Side-chain variation at the interface of an antibody Fv with Para-Rep C3

The starting design is an antibody Fv that sits across the loops and strands of one face of its target, the Rep endonuclease domain of Para-Rep C3 from Milk vetch dwarf C3 alphasatellite. All structures, and all judgements of whether a mutation helps or hinders binding, are computed rather than measured.

Target sequence: TVQSTCWVFTLNFKGEIPILPFNERVQYACWQHERVGHDHLQGFIQMKAQQSLGQMKAIIPGAHFEKMRALNSDQAKAYAMKEDTRIEGPWEYGKY

Starting design: VH: QVQLQESGPGLVKPSQTLSLTCSFSGFSLTSEMINIGWIRQPSGKGLEWLAYINNKDDKYYNPSLKSRLTISKDTSKNQVSLKITSVTAADTAVYFCARAKQLLFDYWGQGTLVTVSS VL: DIQMTQSTSSLSASVGDRVTITCRASQRFGVDLAWYQQKPGKAVKLLIYYAKNLSSGVPSRFSGSGSGTDYTLTISSLQQEDFATYFCQQTVKLPTTFGQGTKLEIK

Co-folded model of the target and the binder:
């Protein structure tokens, strides 16, 4: 079973921009609204402990996740915050 | 378009039960992450959270008023109700209902004034 | 329970001023803090969540900061429509609690 503390996610949405339901188990997250074909949130999330894909889907229901190694966290964060596709944001939770 | 509107009696006599209704539109209580809550504000004072309820009928009450509060919902009518028993002048306030994602109240009604007076 | 304190109940300022409103928690916590704007007769408006994120549609002149026990809301260049009462809220745990409010008035 795939586990990681670091993940990149995409959440498709229609209508109002979702407010993501983070809590103290999240070390850090950043995300923004992008529109490439359709509206979605593009984000990076760093958990305080190892999480499975199923556990990540419980945190952000409906999101697609890709595992990232901690060594790649700077790149993943930068990707989630890239300005050239940003409609709104970026938003952050916690401390990197 | 998310909207919430409070309705209440305006005037209530001491010792009676205050009943409030929140009617909402533009969303539904289909997710456990979405709650409807009640907050009140006495004149010239701060905000006090009272209660909230989700689509699974999980109910949460402010401990300071817990014995006097009852929250309930009618999902077929998109309504949430709050009752406060044994009211006193201290219960005079503007009462708001609001949509919550966890504890964040992202949309509020305009509020309804309830005065407790003889 | 966590108490939230806004030590300043009222501030006077002019259009164009930079205004800072403060909020202090009785217990340390991270970024689970929100700011709200209240005008008489109108629905309360969520401005900031998770200490520094602007809610959708909120002008960029609003910003938030802080963690631990001390939090601030800043309006970088005050506009006519910004005269209102501002409340902080801890969103850490139940019972969720609000500061007493800071009323921002025209000088």
């Amino acid at each position: 079973t795939v586990q990681s503390t670091c993940w990149v996610f995409t959440l498709n949405f229609k209508g109002e921009i979702p407010i993501l339901p983070f809590n103290e188990r999240v070390q850090y997250a950043c995300w923004q609204h992008e529109r490439v074909g359709h509206d979605h949130l593009q984000g990076f999330i760093q958990m305080k402990a190892q999480q499975s894909l199923g556990q990540m889907k419980a945190i952000i229901p409906g999101a697609h996740f890709e595992k990232m190694r901690a060594l790649n966290s700077d790149q993943a964060k930068a990707y989630a915050m890239k300005e050239d596709t940003r409609i709104e944001g970026p938003w952050e939770y916690g401390k990197y | 378009q998310v909207q919430l509107q409070e309705s209440g009696p305006g005037l209530v006599k001491p010792s009676q039960t205050l009943s409030l209704t929140c009617s909402f539109s533009g969303f539904s209580l289909t997710s456990e992450m979405i709650n409807i809550g009640w907050i009140r504000q006495p004149s010239g004072k701060g905000l006090e959270w009272l209660a909230y309820i989700n689509n699974k009928d999980d109910k949460y009450y402010n401990p300071s008023l817990k014995s006097r509060l009852t929250i309930s919902k009618d999902t077929s009518k998109n309504q949430v109700s709050l009752k406060i028993t044994s009211v006193t002048a201290a219960d005079t306030a503007v009462y708001f209902c609001a949509r919550a994602k966890q504890l964040l109240f992202d949309y509020w009604g305009q509020g309804t004034l309830v005065t407790v007076s003889s | 329970d966590i108490q939230m304190t806004q030590s300043t109940s009222s501030l006077s300022a002019s259009v164009g001023d930079r205004v800072t409103i403060t909020c202090r928690a009785s217990q340390r916590f991270g970024v689970d803090l929100a700011w709200y704007q209240q005008k008489p007769g109108k629905a309360v408006k969520l401005l900031i969540y998770y200490a520094k994120n602007l809610s959708s549609g909120v002008p960029s002149r609003f910003s938030g900061s802080g963690s631990g026990t001390d939090y601030t809301l800043t309006i970088s260049s005050l506009q006519q429509e910004d005269f209102a009462t501002y409340f902080c809220q801890q969103t850490v745990k139940l019972p969720t609690t609000f500061g007493q409010g800071t009323k921002l008035e025209i000088k």

Residues are numbered sequentially along each chain, without an antibody numbering scheme. Light-chain Y50 lies against target F22, W31 and Y93, while light-chain Y49 rests on target I19. Light-chain V31, D32, K52, N53 and L54 line the target segment from W91 to G94. Heavy-chain M33 and Q102 meet target P21, and heavy-chain R99 and Y107 make polar contacts with target E16. This design is the current lead as the trials begin.

The first trial makes the light-chain mutation Y49→I, at the framework position that covers target I19. The mutant is expected to bind less avidly than the current lead and is set aside. It has no reliably modelled pose. Isoleucine is hydrophobic but shorter than tyrosine, so the reach and flat face of the ring may be what matters here.

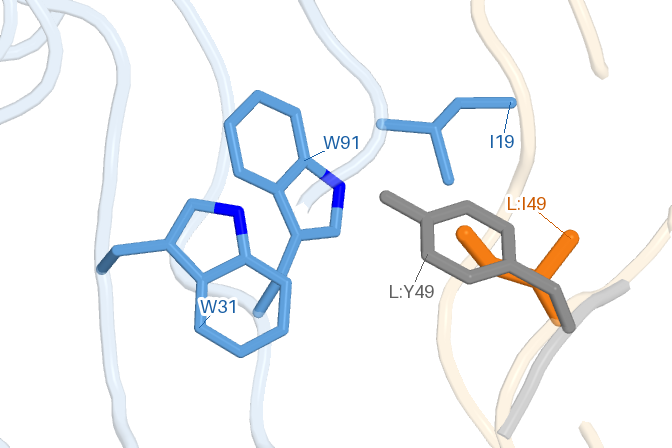
Light-chain Y49→I with target I19, W31 and W91, showing the old side chain in gray, the new one in orange and target residues in blue. Each close-up shows one of several predicted models, with close polar atoms joined by dashes; the text follows the consensus of the predictions, so the two can differ.

The next trial combines heavy-chain M33→F/light-chain K52→R. The methionine, in CDR-H1, touches target P21 and P61, and the lysine, in CDR-L2, forms a salt bridge with target E92. The variant behaves in the model as a slightly improved binder and becomes the current lead. The phenylalanine keeps both proline contacts, while the arginine trades the salt bridge for a hydrogen bond to the backbone of target G94. Heavy-chain K101 now reaches target I19, and light-chain L54 loses its backbone hydrogen bond to target W91. Aromatic rings often stack well on proline, although this pairing cannot assign the gain to either mutation.

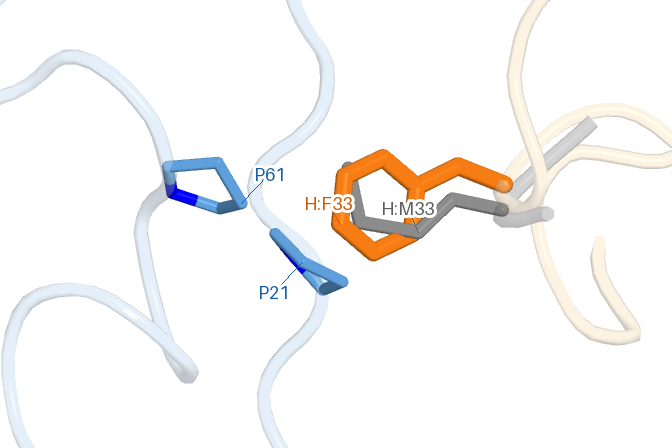
Heavy-chain M33→F with target P21 and P61.

Heavy-chain Q102→K/light-chain D32→N replaces a CDR-H3 glutamine lying on target P21 and a CDR-L1 aspartate that rests against and hydrogen-bonds to target Y93, near the like charge of target E24. The prediction is probably a worse binder, and the current lead stands. The lysine stays on P21 and bonds to the backbone of target F22, and light-chain S56 gains a bond to target E88. The asparagine keeps only the hydrogen bond to Y93, and light-chain Y50 no longer lies against F22. The lost packing may outweigh the added hydrogen bonds and the relief of charge repulsion.

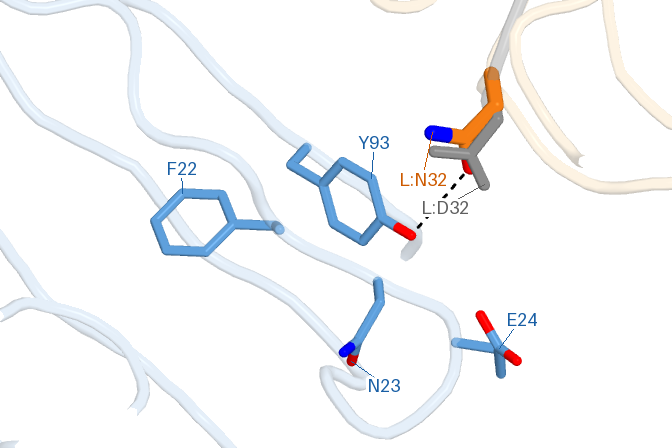
Light-chain D32→N with target F22, N23, E24 and Y93.

Heavy-chain Q102→M/light-chain R52→Y alters the same glutamine on target P21, along with the arginine bonded to target G94. The pair is predicted to impair binding and is not kept. Methionine preserves the proline contact, but tyrosine finds no lasting partner, and heavy-chain K101 leaves target I19. These losses offer a plausible explanation, though the two mutations are not separated.

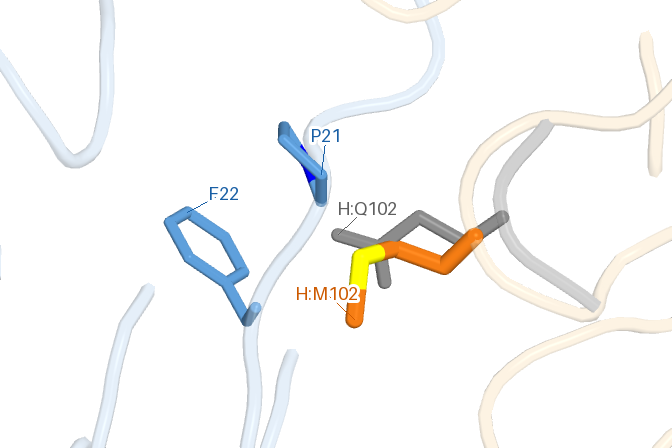
Heavy-chain Q102→M with target P21 and F22.

Light-chain D32→W/R52→N changes the residues that hydrogen-bond to target Y93 and G94. If the Fv undergoes both mutations, its complex is expected to form far less readily, so the current lead remains. The variant cannot be placed on the target with confidence. Tryptophan may be too bulky for the space beside Y93, and asparagine may be too short to reach G94.

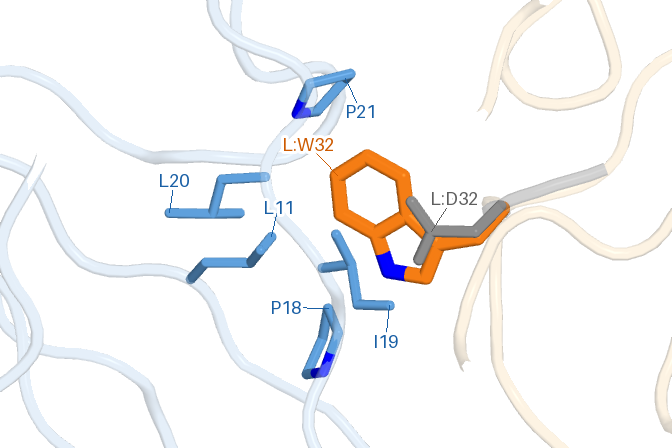
Light-chain D32→W, with the old binder overlaid on the new pose and target L11, P18, I19, L20 and P21 drawn.

In heavy-chain F33→A/light-chain N53→T, the outgoing phenylalanine covers target P21 and P61, and the CDR-L2 asparagine touches target W91 while bonding to the backbone of target E92. With these mutations, the modelled Fv appears to bind far less tightly, and neither is retained. Its pose is too uncertain to read contacts from. Alanine offers the prolines little surface, and branched threonine may not reproduce the backbone bond, so both chains could lose a foothold at once.

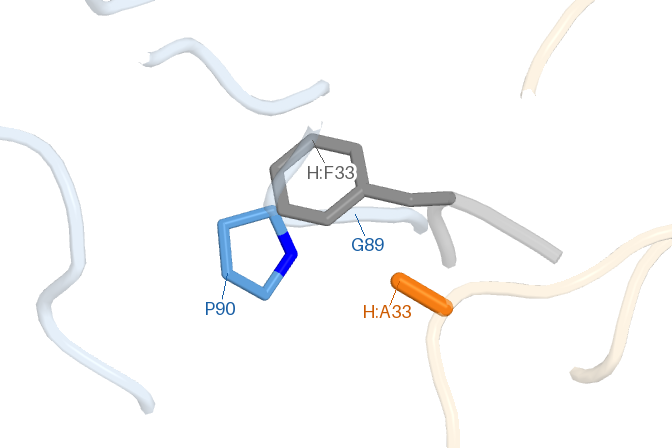
Heavy-chain F33→A, with the old binder overlaid on the new pose and target G89 and P90 drawn.

Heavy-chain R99→S/light-chain Y50→I replaces the CDR-H3 arginine paired with target E16 and the CDR-L2 tyrosine that sits among target F22, W31 and Y93, bonding to the backbone of target L20 and F22. By prediction, the mutant should bind far less avidly than the current lead, and it is dropped. No dependable pose emerges. Serine cannot form a salt bridge, and isoleucine has neither ring nor hydroxyl, so either change could account for the decline.

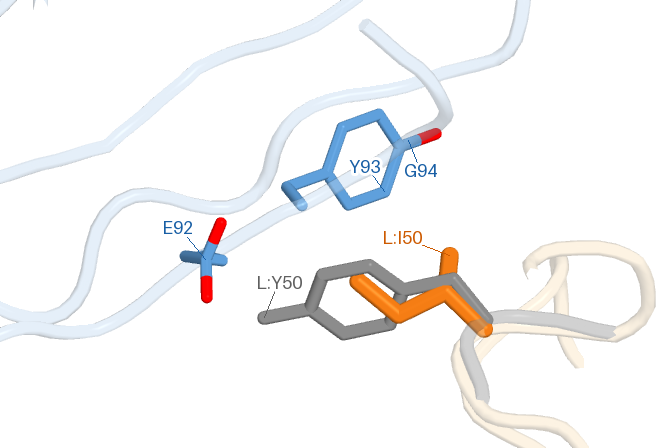
Light-chain Y50→I, with the old binder overlaid on the new pose and target E92, Y93 and G94 drawn.

Heavy-chain K101→Y/light-chain Y50→L changes the CDR-H3 lysine on target I19 and the same tyrosine in the target's aromatic cluster. This variant behaves computationally as a severely compromised binder and is discarded. Its placement is again unresolved. Both aliphatic replacements of light-chain Y50 accompany large losses, which suggests a need for tyrosine's combination of packing and hydrogen bonding, although neither is tested alone.

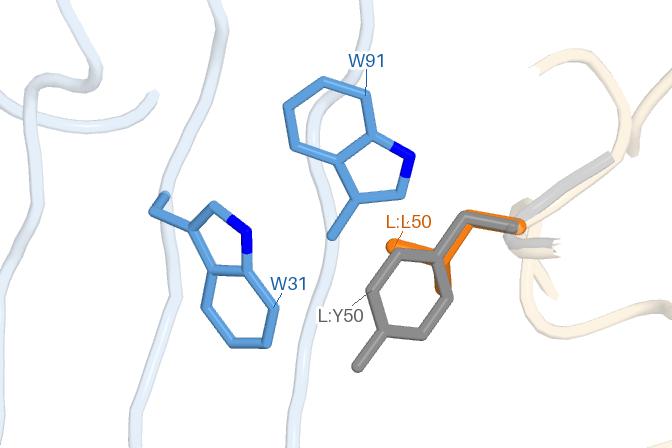
Light-chain Y50→L, with the old binder overlaid on the new pose and target W31 and W91 drawn.

Heavy-chain F33→Y/light-chain D32→E adds a hydroxyl to the ring on target P21 and P61 and lengthens the acid on target Y93. The computed result is essentially no change in binding, and the current lead is kept. The tyrosine additionally touches target L11 and I60 and bonds to the P61 backbone, while the glutamate maintains the Y93 contacts. Heavy-chain E32 gains a bond to the backbone of target G62, and heavy-chain K101 and Q102 add contacts with P21. The contacts do not explain why this richer interface brings no benefit.

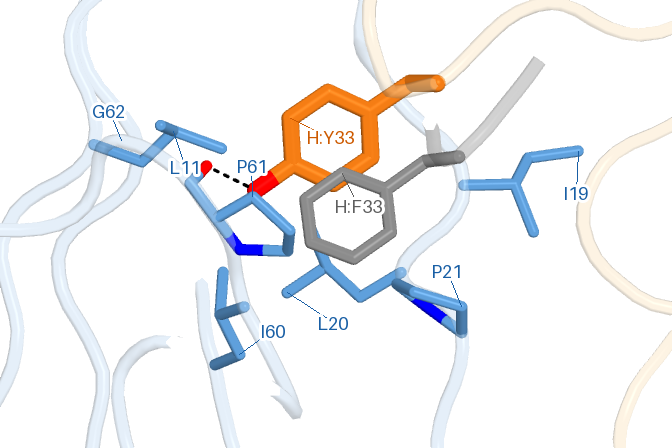
Heavy-chain F33→Y, with the old binder overlaid on the new pose, among target residues including L11, P21, I60, P61 and G62.

Heavy-chain F33→I/Q102→V places branched aliphatic side chains at two positions touching target P21, the first of which also touches target P61. The pair is predicted to improve binding and is carried forward in the current lead. Both new residues lie against P21, the P61 contact lapses, and light-chain S56 gains a hydrogen bond to target E88. Compact nonpolar groups plausibly suit the proline ring, but the share due to each mutation is unknown.

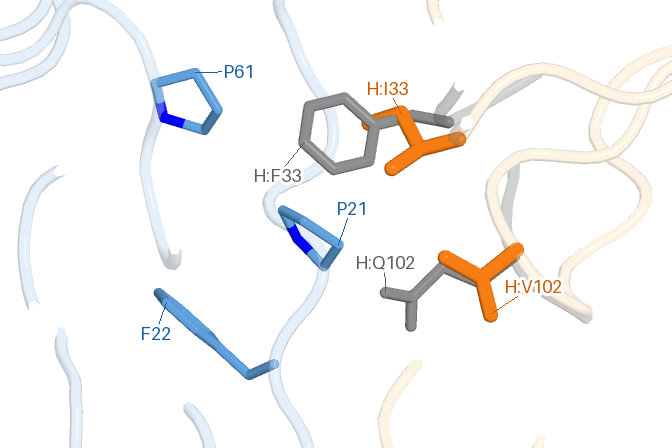
Heavy-chain F33→I/Q102→V with target P21, F22 and P61.

Heavy-chain V102→R/D106→M exchanges that valine on target P21 and a CDR-H3 aspartate close to the similarly charged target E16. With this pair in place, the complex is predicted to form far less readily, and the current lead is unchanged. There is no trustworthy pose to inspect. Any relief of repulsion may be outweighed by a long, charged arginine beside the proline, or the aspartate may help to shape its own loop.

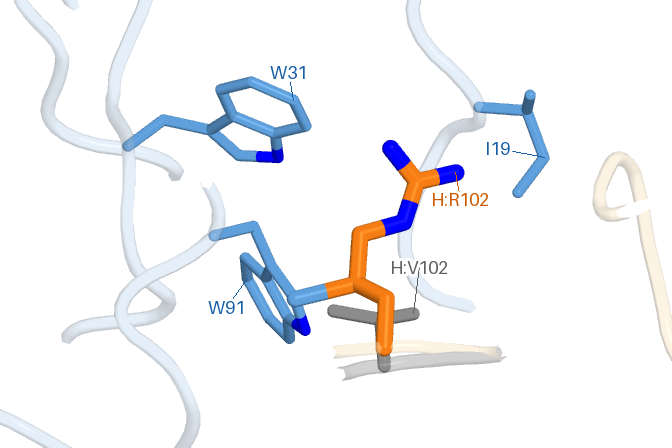
Heavy-chain V102→R, with the old binder overlaid on the new pose and target I19, W31 and W91 drawn.

Light-chain G30→S adds a small side chain in CDR-L1, where glycine only grazes target E24. With this mutation, the modelled Fv appears to bind slightly more tightly, and it becomes the current lead. The serine bonds to E24 through its backbone and touches target Y93, although heavy-chain I33 slips off target P21. Since serine is less flexible than glycine, it may help by steadying the loop.

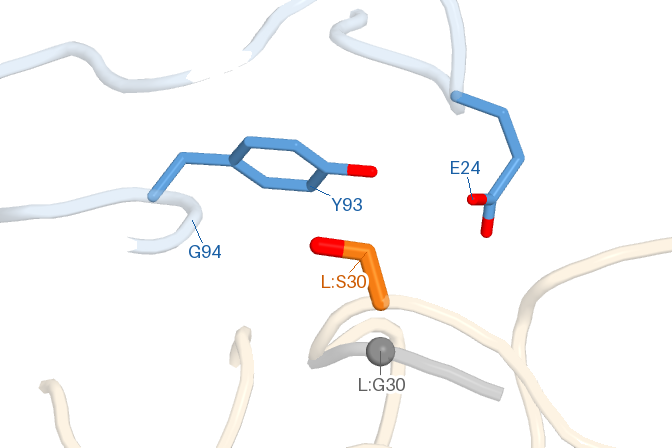
Light-chain G30→S with target E24, Y93 and G94.

Heavy-chain N55→G/K101→V pairs a CDR-H2 position lacking any persistent target contact with the lysine that lies on target I19 and, by now, forms a salt bridge with target E16. The mutant is expected to bind more avidly than the current lead and takes its place. Valine keeps the I19 contact without the salt bridge, and glycine stays out of contact. Heavy-chain I33 regains target P21 as heavy-chain V102 leaves it, and light-chain Y50 again lies against target F22. Nonpolar fit may matter more than charge at heavy-chain 101, though an indirect effect of the glycine cannot be excluded.

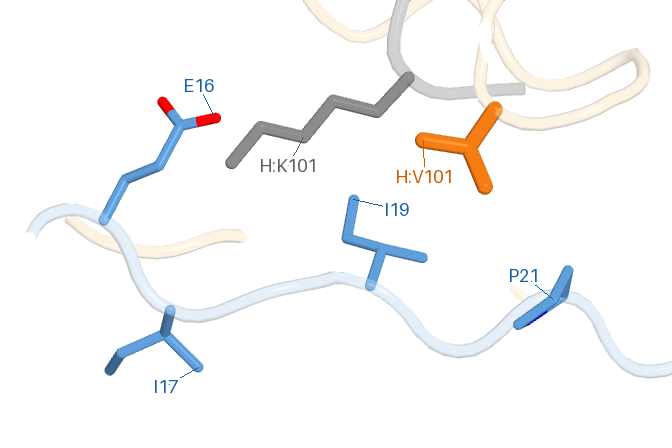
Heavy-chain K101→V with target E16, I17, I19 and P21.

Heavy-chain R99→D/light-chain N53→Y changes the salt-bridge partner of target E16 and the asparagine that engages target W91 and the E92 backbone. The variant behaves in the model as a much poorer binder and is not adopted. It settles into no credible pose. In the former arrangement, aspartate would face another acid and tyrosine might crowd the strand, so both are plausible causes.

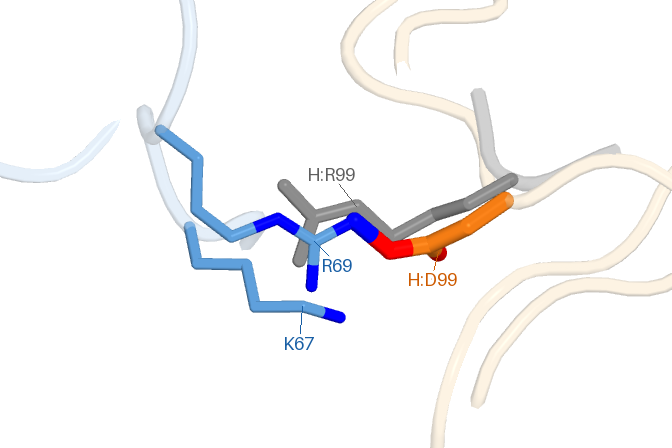
Heavy-chain R99→D, with the old binder overlaid on the new pose and target K67 and R69 drawn.

Light-chain S30→G/R52→K returns the residues bonded to target E24 and G94 to their starting identities. The prediction is no appreciable change in binding, and the current lead keeps serine and arginine. Glycine makes the same backbone bond to E24, lysine recovers its salt bridge with target E92, and light-chain V31 loses contact with G94. The E24 bond therefore does not require serine, whose earlier advantage seems small or dependent on context.

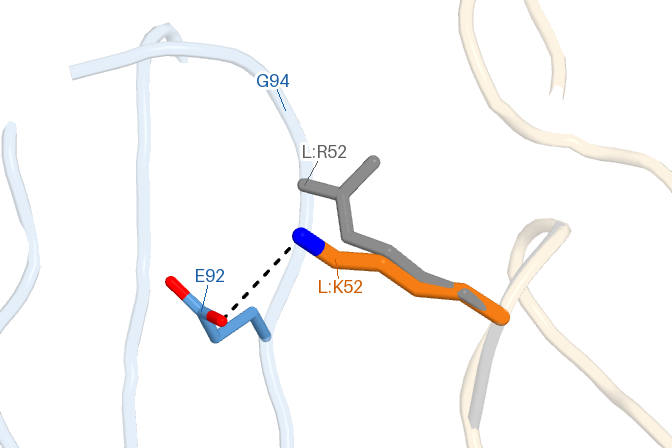
Light-chain R52→K with target E92 and G94.

Light-chain R52→K/V92→L again replaces the arginine bonded to target G94, this time with a change to the CDR-L3 valine against target E24. The pair is predicted to make little difference to binding and is not carried forward. Lysine pairs with target E92, and leucine keeps the E24 contact. Light-chain L54 regains its bond to target W91, while light-chain S30 loses its bond to E24 and heavy-chain I33 and L104 part from target P21 and I19, respectively. Lysine and arginine seem to offer comparable ways of holding this segment.

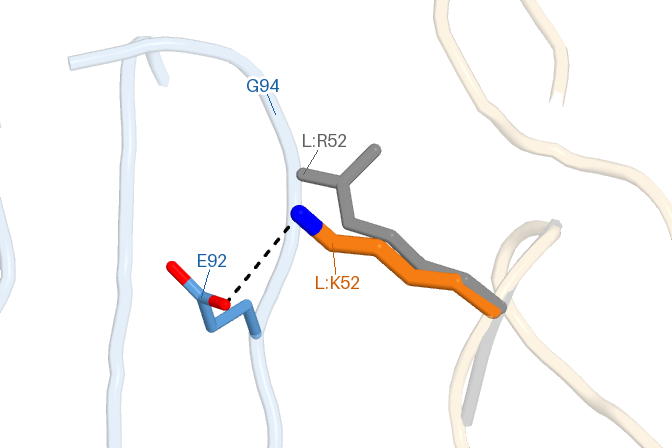
Light-chain R52→K beside target E92 and G94.

Heavy-chain L104→I/light-chain V92→L reshapes a CDR-H3 leucine on target I19 and the valine on target E24. With these mutations, the modelled Fv appears to bind about as tightly, so the current lead stays. Both new side chains keep their partners. Peripheral contacts shift in both directions: heavy-chain V102 and D106 reach target P21 and I19, for example, while light-chain S30 loses its bond to E24. Both sites seem to tolerate modest changes in aliphatic shape.

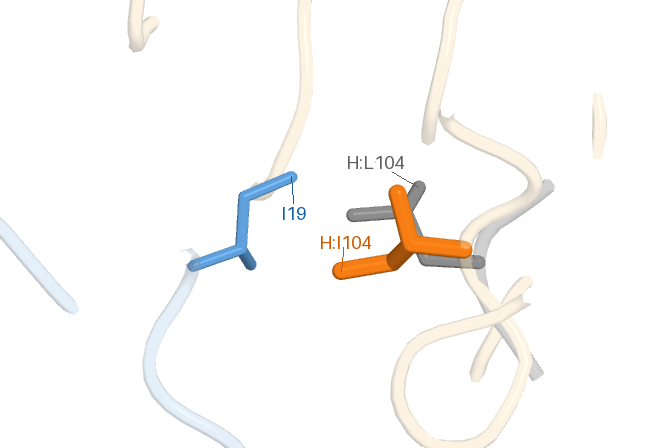
Heavy-chain L104→I with target I19.

The best design overall carries heavy-chain M33→I/N55→G/K101→V/Q102→V and light-chain G30→S/K52→R. It is predicted to bind far better than the starting design, through a confidently modelled interface.

Final design: VH: QVQLQESGPGLVKPSQTLSLTCSFSGFSLTSEIINIGWIRQPSGKGLEWLAYINGKDDKYYNPSLKSRLTISKDTSKNQVSLKITSVTAADTAVYFCARAVVLLFDYWGQGTLVTVSS VL: DIQMTQSTSSLSASVGDRVTITCRASQRFSVDLAWYQQKPGKAVKLLIYYARNLSSGVPSRFSGSGSGTDYTLTISSLQQEDFATYFCQQTVKLPTTFGQGTKLEIK

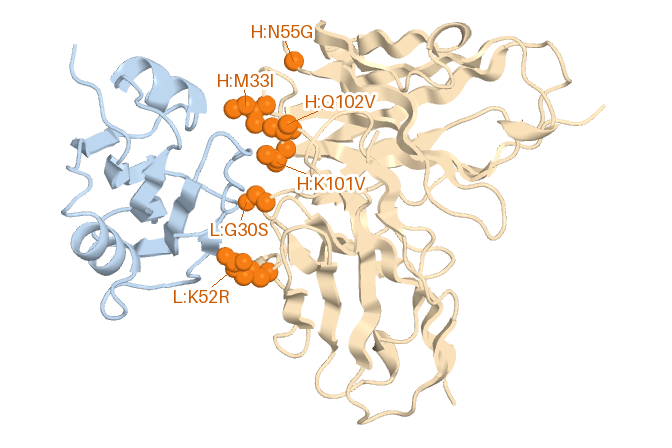
The final complex, with the target in pale blue, the Fv in pale orange and side chains that differ from the start as orange spheres.

Against this target, the predictions favor a light chain with tyrosine at 49, over target I19, and at 50, where the ring meets target F22, W31 and Y93 and the residue bonds to the loop backbone. They also favor light-chain residues that hydrogen-bond along target W91 to G94: asparagine at 53, arginine or lysine at 52, and aspartate or glutamate at 32. On the heavy chain, they favor arginine at 99 opposite target E16, and compact hydrophobic residues at 33, 101, 102 and 104 around target I19 and P21.

The predictions disfavor aliphatic replacements for the two light-chain tyrosines, tryptophan at light-chain 32, and loss of the basic residue at light-chain 52 or the asparagine at 53. In the heavy chain, they disfavor alanine at 33, removal or reversal of the charge at 99, and long, especially basic, replacements at 102. Most of these preferences are inferred from paired mutations and remain tentative for any single position. Across the series, additional contacts do not by themselves yield better predicted binding.